# Minibinder design against a Terrabacteria ATPase

A glycine lies in one of the β-strands of the target, an ATPase from the Terrabacteria group, leaving room for a binder to approach the backbone. Around it are several arginines and patches of nonpolar surface. The binder is a 70-residue miniprotein. All structures and binding effects here come from computation, and none is an experimental finding.

Target sequence: MQNTMEEQHIVGKTKDRGFQIGVRKTFPISLEQAWKLIVSPEGIRLWLGDVDDFYLVKGHIYQTRDGASGKVGVVNFRENIRLTWQPPQWSQASTIQVRVIPSRNKTVIGFHQEQLAGPLEREQMRQRWARVLDELQALL

Starting binder: STKYYITFDDYGNATVTYDGKYSNLYLMEGATYTFSATELSDGTLVITATWKDDDGDKVSEKFYFYPDEQ

Here is the predicted structure of the unmutated complex.
Amino acid sequence: MQNTMEEQHIVGKTKDRGFQIGVRKTFPISLEQAWKLIVSPEGIRLWLGDVDDFYLVKGHIYQTRDGASGKVGVVNFRENIRLTWQPPQWSQASTIQVRVIPSRNKTVIGFHQEQLAGPLEREQMRQRWARVLDELQALL
Amino acid sequence: STKYYITFDDYGNATVTYDGKYSNLYLMEGATYTFSATELSDGTLVITATWKDDDGDKVSEKFYFYPDEQ
């Protein structure tokens, strides 16, 4: 027996899913260490870019040196960060989410991005997040 | 009482429809997921996604969907 309903207009138009990508890697560090890495100046430079006067608090508006802009939407201590991100050449903003997920005595770090305009942008970001994860590993 | 369902698209994304809204489950490439759902007494839907990390160790994540539209 199906317990679902077909989607009405009210659902499909309130959330733009666009193209999406999530990339993750397991790190041999504690949850605390992973969070400190992600929110550190060195970590932020790798995954977000060069920012001045950047504050990881809901509502903070930021711009990177290379021209990307956005707004911090969610910061949950030792869980996740969500923020919008739009480089100047893109016609719309995307949403980036960083998650730190405990696994035994290790931590999985994941980058997810949604509202990507197409498959080319998705592949570009897939490659970028894979590279960012490798660079974060190198800082250990 | 509250109807919900999980759908998958051709790109491997999963979404939940609950209380007239839908939300992303933020799936990561390369992972194989098993999902379960529990509806709490206050109408909250809890989706548990289970997968394995790079070493094969089990990981579970919980996603909470509240009936009050955010």
């Amino acid at each position: 027996m199906q317990n679902t309903m077909e989607e009405q207009h009210i659902v499909g138009k309130t959330k733009d899913r666009g193209f999406q990508i999530g990339v993750r890697k397991t790190f041999p560090i504690s949850l605390e260490q992973a969070w400190k890495l992600i929110v550190s100046p060195e970590g932020i430079r790798l995954w977000l870019g060069d920012v001045d006067d950047f504050y990881l608090v809901k509502g903070h508006i930021y711009q990177t040196r290379d021209g990307a802009s956005g707004k911090v939407g969610v910061v949950n201590f030792r869980e996740n960060i969500r923020l919008t991100w739009q480089p100047p050449q893109w016609s719309q903003a995307s949403t980036i989410q960083v998650r730190v997920i405990p696994s035994r005595n290790k931590t999985v770090i994941g980058f997810h991005q949604e509202q990507l305009a197409g498959p080319l942008e998705r592949e570009q970001m897939r490659q970028r997040w894979a590279r960012v994860l490798d660079e974060l590993q190198a800082l250990l | 009482s509250t109807k919900y369902y999980i759908t998958f698209d051709d790109y491997g994304n999963a979404t939940v429809t609950y209380d007239g809204k839908y939300s992303n489950l933020y799936l990561m490439e390369g992972a194989t997921y098993t999902f379960s759902a529990t509806e709490l007494s206050d109408g909250t839907l809890v989706i548990t996604a289970t997968w394995k990390d790079d070493d094969g160790d089990k990981v579970s994540e919980k996603f909470y969907f509240y009936p009050d539209e955010q």

At the start, binder Met28 and Glu29 lie against the target strand around Gly22, while binder Asp53, Asp55 and Asp57 face target Lys106. Each mutant is built on the best design so far and compared with it.

## 1. Leu27Lys + Phe63Met

Modelling places Leu27Lys + Phe63Met far below the starting design. Binder position 27, in a loop, only grazes target Gly22 and His112 with either side chain, while strand position 63 loses its light touch on target Arg99. Binder Tyr26 also loses its backbone hydrogen bond to that arginine. Either mutation could be responsible.

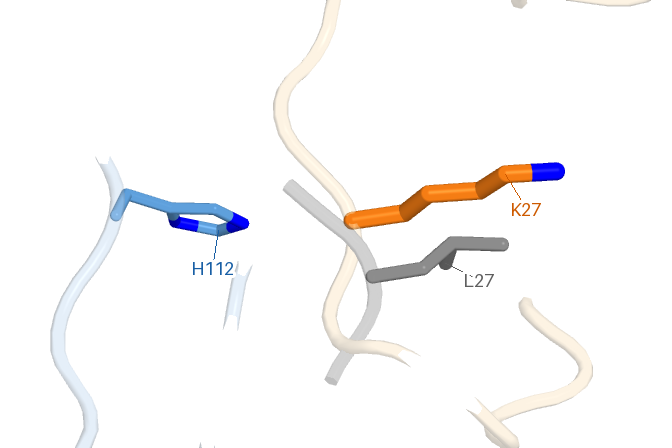
Leu27Lys near target His112, with the old side chain gray, the new one orange and target residues blue. Each close-up shows one of several predicted models, with close polar atoms joined by dashes; the text goes by what most predictions agree on, which may be fewer bonds.

## 2. Asp53Thr + Asp57Glu

After Asp53Thr + Asp57Glu, the binder is expected to bind much more loosely. In the binder's strands, Thr53 lacks the aspartate's hydrogen bond to target Ser103 and salt bridge to Lys106. The longer Glu57 still pairs with target Arg104 but not Lys106. The binder shifts, perhaps because both links to that lysine go together.

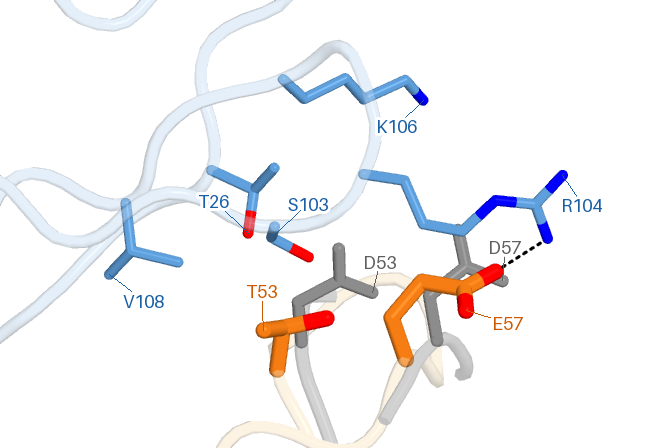
Asp53Thr + Asp57Glu beside target Thr26, Ser103, Arg104 and Lys106.

## 3. Tyr26Phe

In simulations, Tyr26Phe binds about as favorably as the starting design. The binder's loop ring still rests on target Arg82, Gln97 and His112, but its hydrogen bonds to Arg82 and Arg99 disappear as the pose shifts. The hydroxyl seems dispensable, though new packing elsewhere may compensate. Tyrosine stays.

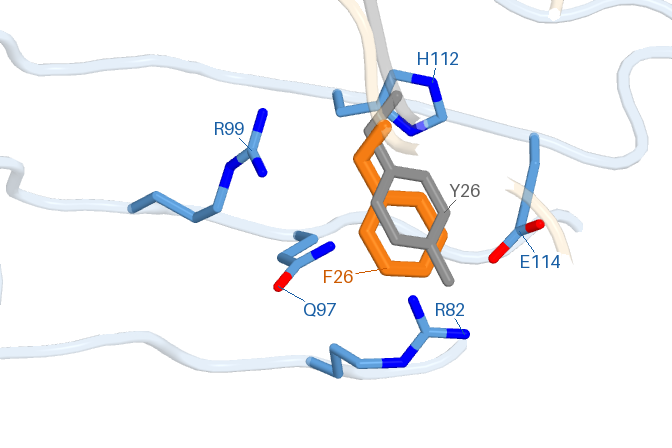
Tyr26Phe among target Arg82, Gln97, Arg99 and His112.

## 4. Leu25Met + Glu29Arg

Our model suggests that Leu25Met + Glu29Arg severely hinders recognition of the target. Before mutation, binder loop residue Leu25 just brushes target Arg99, while Glu29 forms a salt bridge with target Arg126 and a backbone hydrogen bond with Gly22. The mutant has no reliably predicted placement, so neither new contacts nor blame can be assigned.

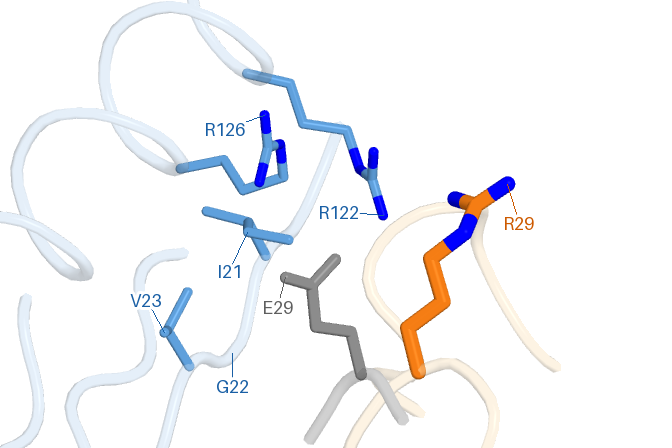
Glu29Arg, overlaid on the earlier design's pose, near target Gly22, Arg122 and Arg126.

## 5. Asp53Ser

Asp53Ser is predicted to fall far below the starting design. Binder Ser53 keeps neither the hydrogen bond to target Ser103 nor the salt bridge to Lys106. The pose shifts, binder Asp57 also lets go of that lysine, and binder Asp54 loses a backbone hydrogen bond to target Thr26. This wider disturbance may matter more than the missing carboxylate itself.

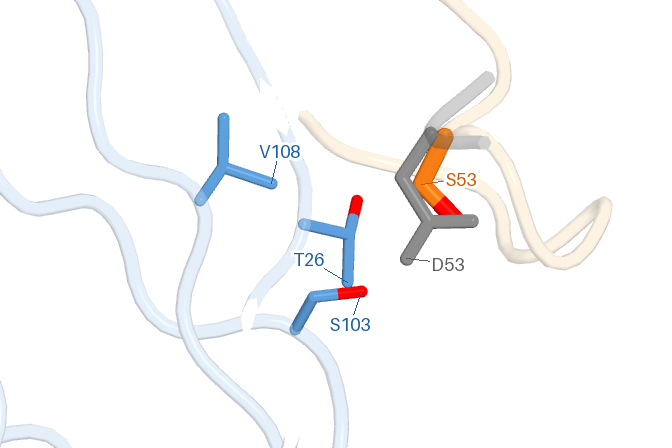
Asp53Ser near target Thr26, Ser103 and Val108, with the old binder overlaid on the new pose.

## 6. Met28Glu

With Met28Glu, the binder is predicted to bind far more weakly. The binder's loop methionine covers target Gly22, Val23, Arg24 and Gly110, whereas glutamate makes only glancing contact with Arg24, and the binder moves. Despite the nearby arginines, this patch appears to prefer a nonpolar group, probably because a carboxylate is costly to strip of water.

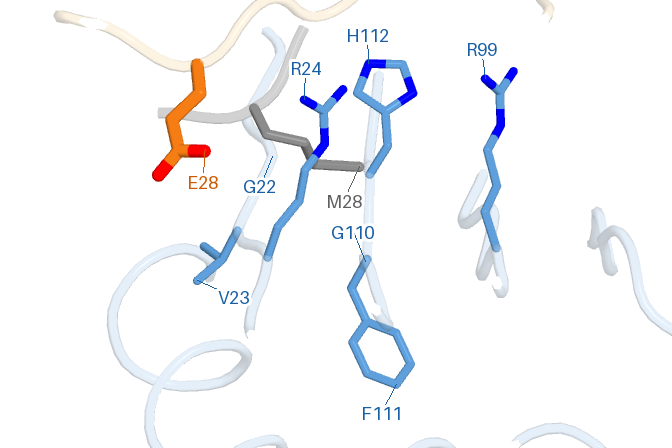
Met28Glu by target Gly22, Val23, Arg24 and Gly110.

## 7. Lys21Gly

The simulated Lys21Gly complex is less favorable than the starting one. Neither residue at this binder position holds a lasting contact with the target, so contacts do not explain the loss. Glycine may loosen the strand it sits in, which would fit the shifted pose.

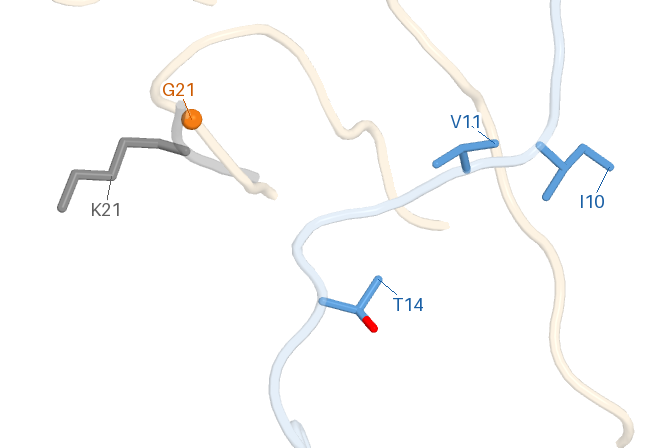
Lys21Gly with target Ile10, Val11 and Thr14.

## 8. Leu27Trp + Asp54Glu

Our model suggests that Leu27Trp + Asp54Glu strongly impairs recognition. Binder Asp54, in a loop, forms several hydrogen bonds with target Thr26 and a salt bridge with Arg24; Glu54 keeps none. The binder repositions, and its Trp27 lands on target Val11. Either the bulky ring or the longer acid could drive the move.

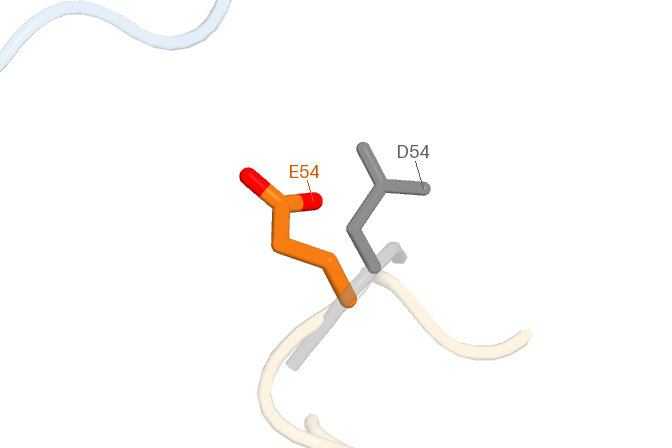
Asp54Glu, with the old binder overlaid on the new pose and no target residue close enough to draw.

## 9. Val59Lys

Modelling puts Val59Lys far below the starting design. The binder's strand valine lightly touches target Ile101, Pro102 and Ser103, and the mutant cannot be placed with confidence. A long, positive side chain may be hard to accommodate so near a basic stretch of the target.

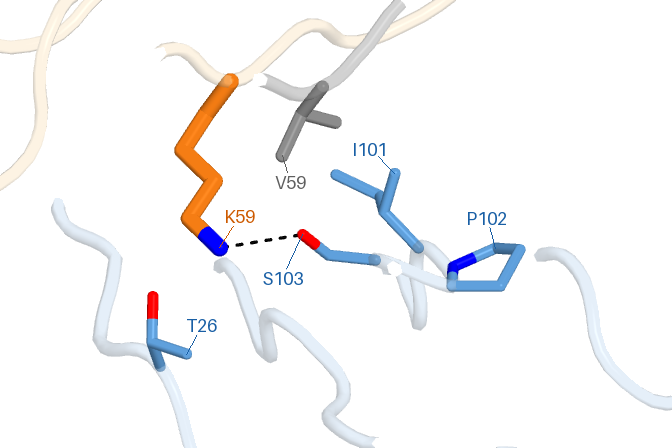
Val59Lys near target Ile101, Pro102 and Ser103.

## 10. Met28Phe

After Met28Phe, the binder is predicted to bind more tightly. With a shift in pose, binder Phe28 keeps the methionine's contacts and also reaches target Arg99 and Ile101. A broad, flat ring plausibly fills the space over target Gly22 and Gly110 more completely. This mutant becomes the best design so far.

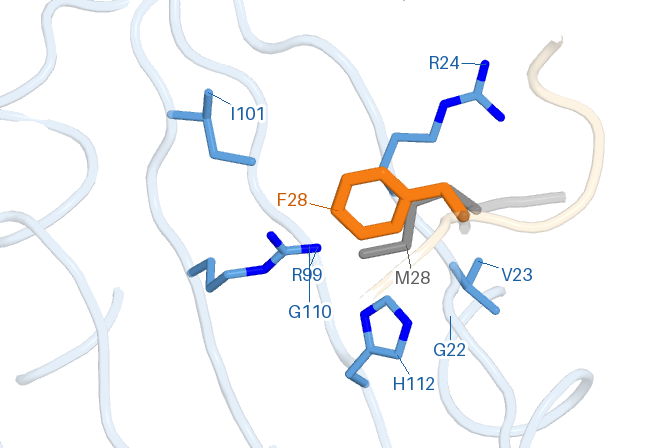
Met28Phe over target Gly22 and Gly110, with Arg24, Arg99 and Ile101 alongside.

## 11. Tyr4Phe

In simulations, Tyr4Phe binds about as well as the best design so far. The binder's loop ring goes from skimming target Met5, Glu6 and Glu7 to packing against them, with no apparent benefit. The mutation is not kept.

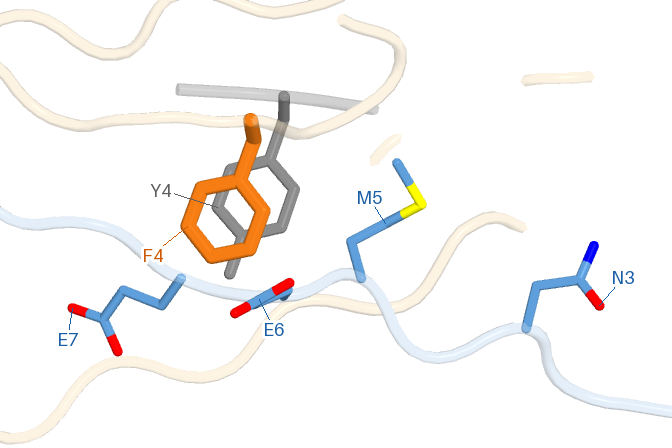
Tyr4Phe beside target Met5, Glu6 and Glu7.

## 12. Thr2Asp + Tyr26Pro

Our model suggests that Thr2Asp + Tyr26Pro enhances recognition. Binder position 2 stays off the target. Binder Pro26 gives up target Arg82 and Gln97, keeps the backbone hydrogen bond to Arg99, and nestles against Arg99 and His112. Hydrogen bonds also appear from binder Asn24 to target Arg17 and from binder Lys52 to target Arg24. Proline may stiffen the loop, and the added negative charge may suit a basic site, but their effects cannot be separated. Both mutations carry forward.

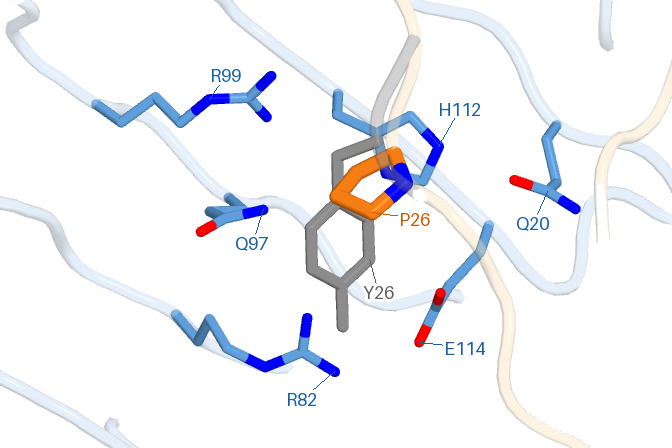
Tyr26Pro among target Arg82, Gln97, Arg99 and His112.

## 13. Phe35Lys

Phe35Lys is predicted to rank far below the best design so far. The binder loses only a faint touch on target Thr4 and Met5 here, but its Tyr11 also leaves target Phe19. The local loss seems too small to explain the outcome; this strand phenylalanine may support the binder's own fold.

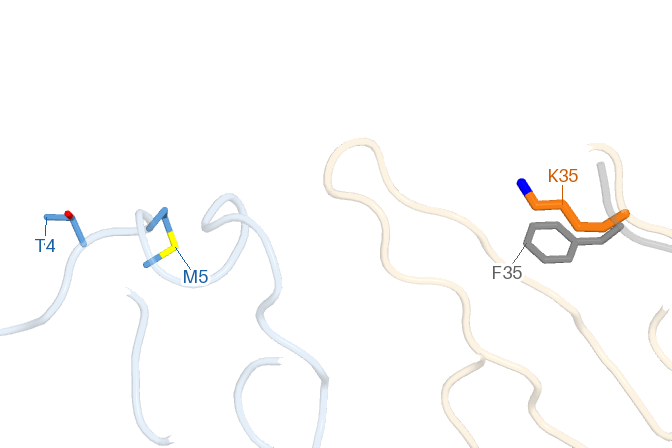
Phe35Lys near target Thr4 and Met5.

## 14. Phe28Asp

With Phe28Asp, the binder is expected to bind much more loosely. Binder Asp28 gains salt bridges to target Arg24 and Arg99 and a hydrogen bond to the Val23 backbone, but no longer covers Ile101 or Gly110. Together with Met28Glu, this suggests that charge pairing cannot replace nonpolar packing here.

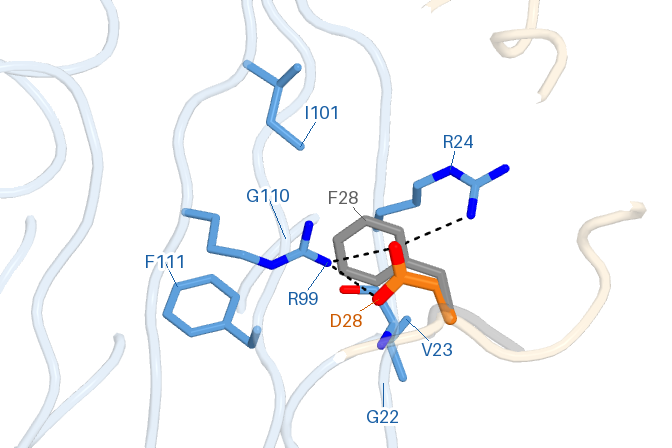
Phe28Asp among target Val23, Arg24, Arg99, Ile101 and Gly110.

## 15. Glu29Lys

The simulated Glu29Lys complex is about as favorable as the best design so far. Binder Lys29 loses the glutamate's salt bridge, which in this design goes to target Arg122, but keeps the packing on Ile21 and Arg126 and the backbone bond to Gly22. Those shared contacts appear to matter more than charge, so charge reversal alone is a doubtful explanation for mutant 4. Glutamate stays.

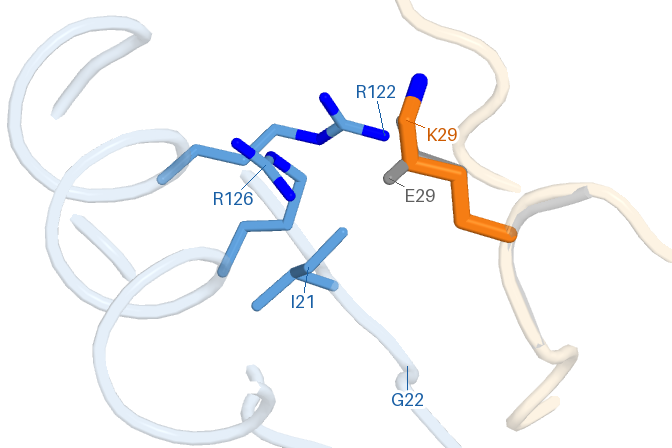
Glu29Lys beside target Ile21, Gly22, Arg122 and Arg126.

## 16. Asp53Ala

Our model suggests that Asp53Ala leaves recognition essentially unchanged. Like serine, alanine at this binder position loses the links to target Ser103 and Lys106, yet this time the pose holds. The carboxylate is therefore not always needed; the mutations adopted since may make the binder more tolerant. Aspartate is retained.

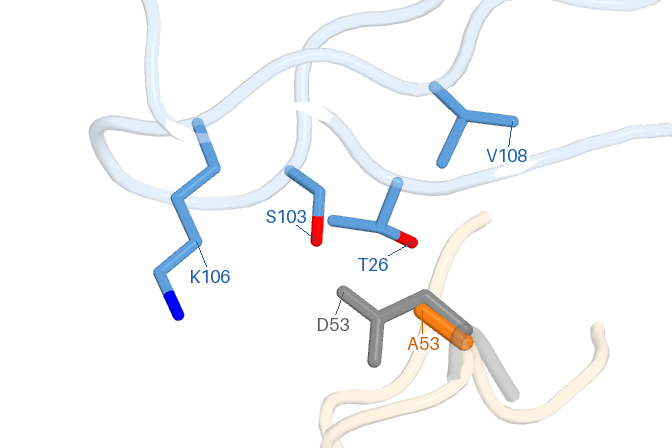
Asp53Ala near target Thr26, Ser103, Lys106 and Val108.

## 17. Asn13Asp

Modelling places Asn13Asp above the best design so far. The binder's strand residue still packs against target Gln20 and adds a salt bridge to Arg122, probably gaining a useful charge with little change of shape. Other contacts rearrange, with binder Phe63 settling on target Arg99. The mutation is kept.

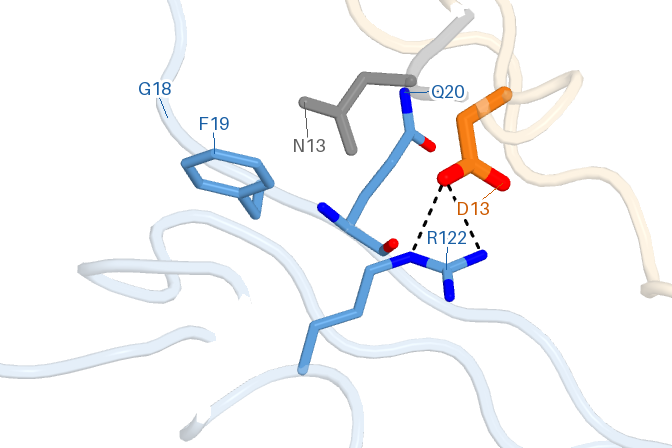
Asn13Asp beside target Gln20 and Arg122.

## What the target wants from a binder

The best design overall carries Thr2Asp + Asn13Asp + Tyr26Pro + Met28Phe. It is predicted to bind far better than the start, with a confidently modelled interface.

Final binder: SDKYYITFDDYGDATVTYDGKYSNLPLFEGATYTFSATELSDGTLVITATWKDDDGDKVSEKFYFYPDEQ

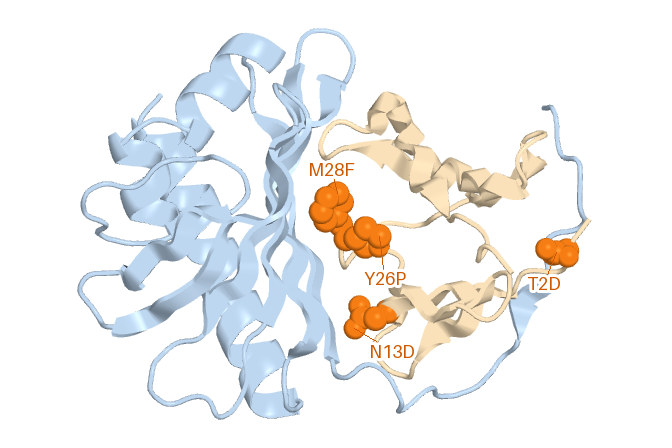
The final complex, with the target pale blue, the binder pale orange and mutated side chains as orange spheres.

The predictions favor a large nonpolar side chain at binder position 28, with phenylalanine the best tried, covering target Gly22 and Gly110. Binder position 29 supplies a backbone bond to target Gly22 and tolerates glutamate or lysine. Binder position 26 needs no hydroxyl and accepts proline, which is favored together with Asp2.

Around this center, the predictions favor binder Asp13 facing target Arg122. They also support keeping binder Asp53, Asp54, Asp55 and Asp57 along target Thr26, Arg104 and Lys106, although only position 53 is tested alone, and alanine is tolerated there in a later design.

The changes to avoid in the binder are acids at 28, lysine at 35 or 59, glycine at 21 and, at least in the starting design, serine at 53. Even positions with little target contact can be costly to change.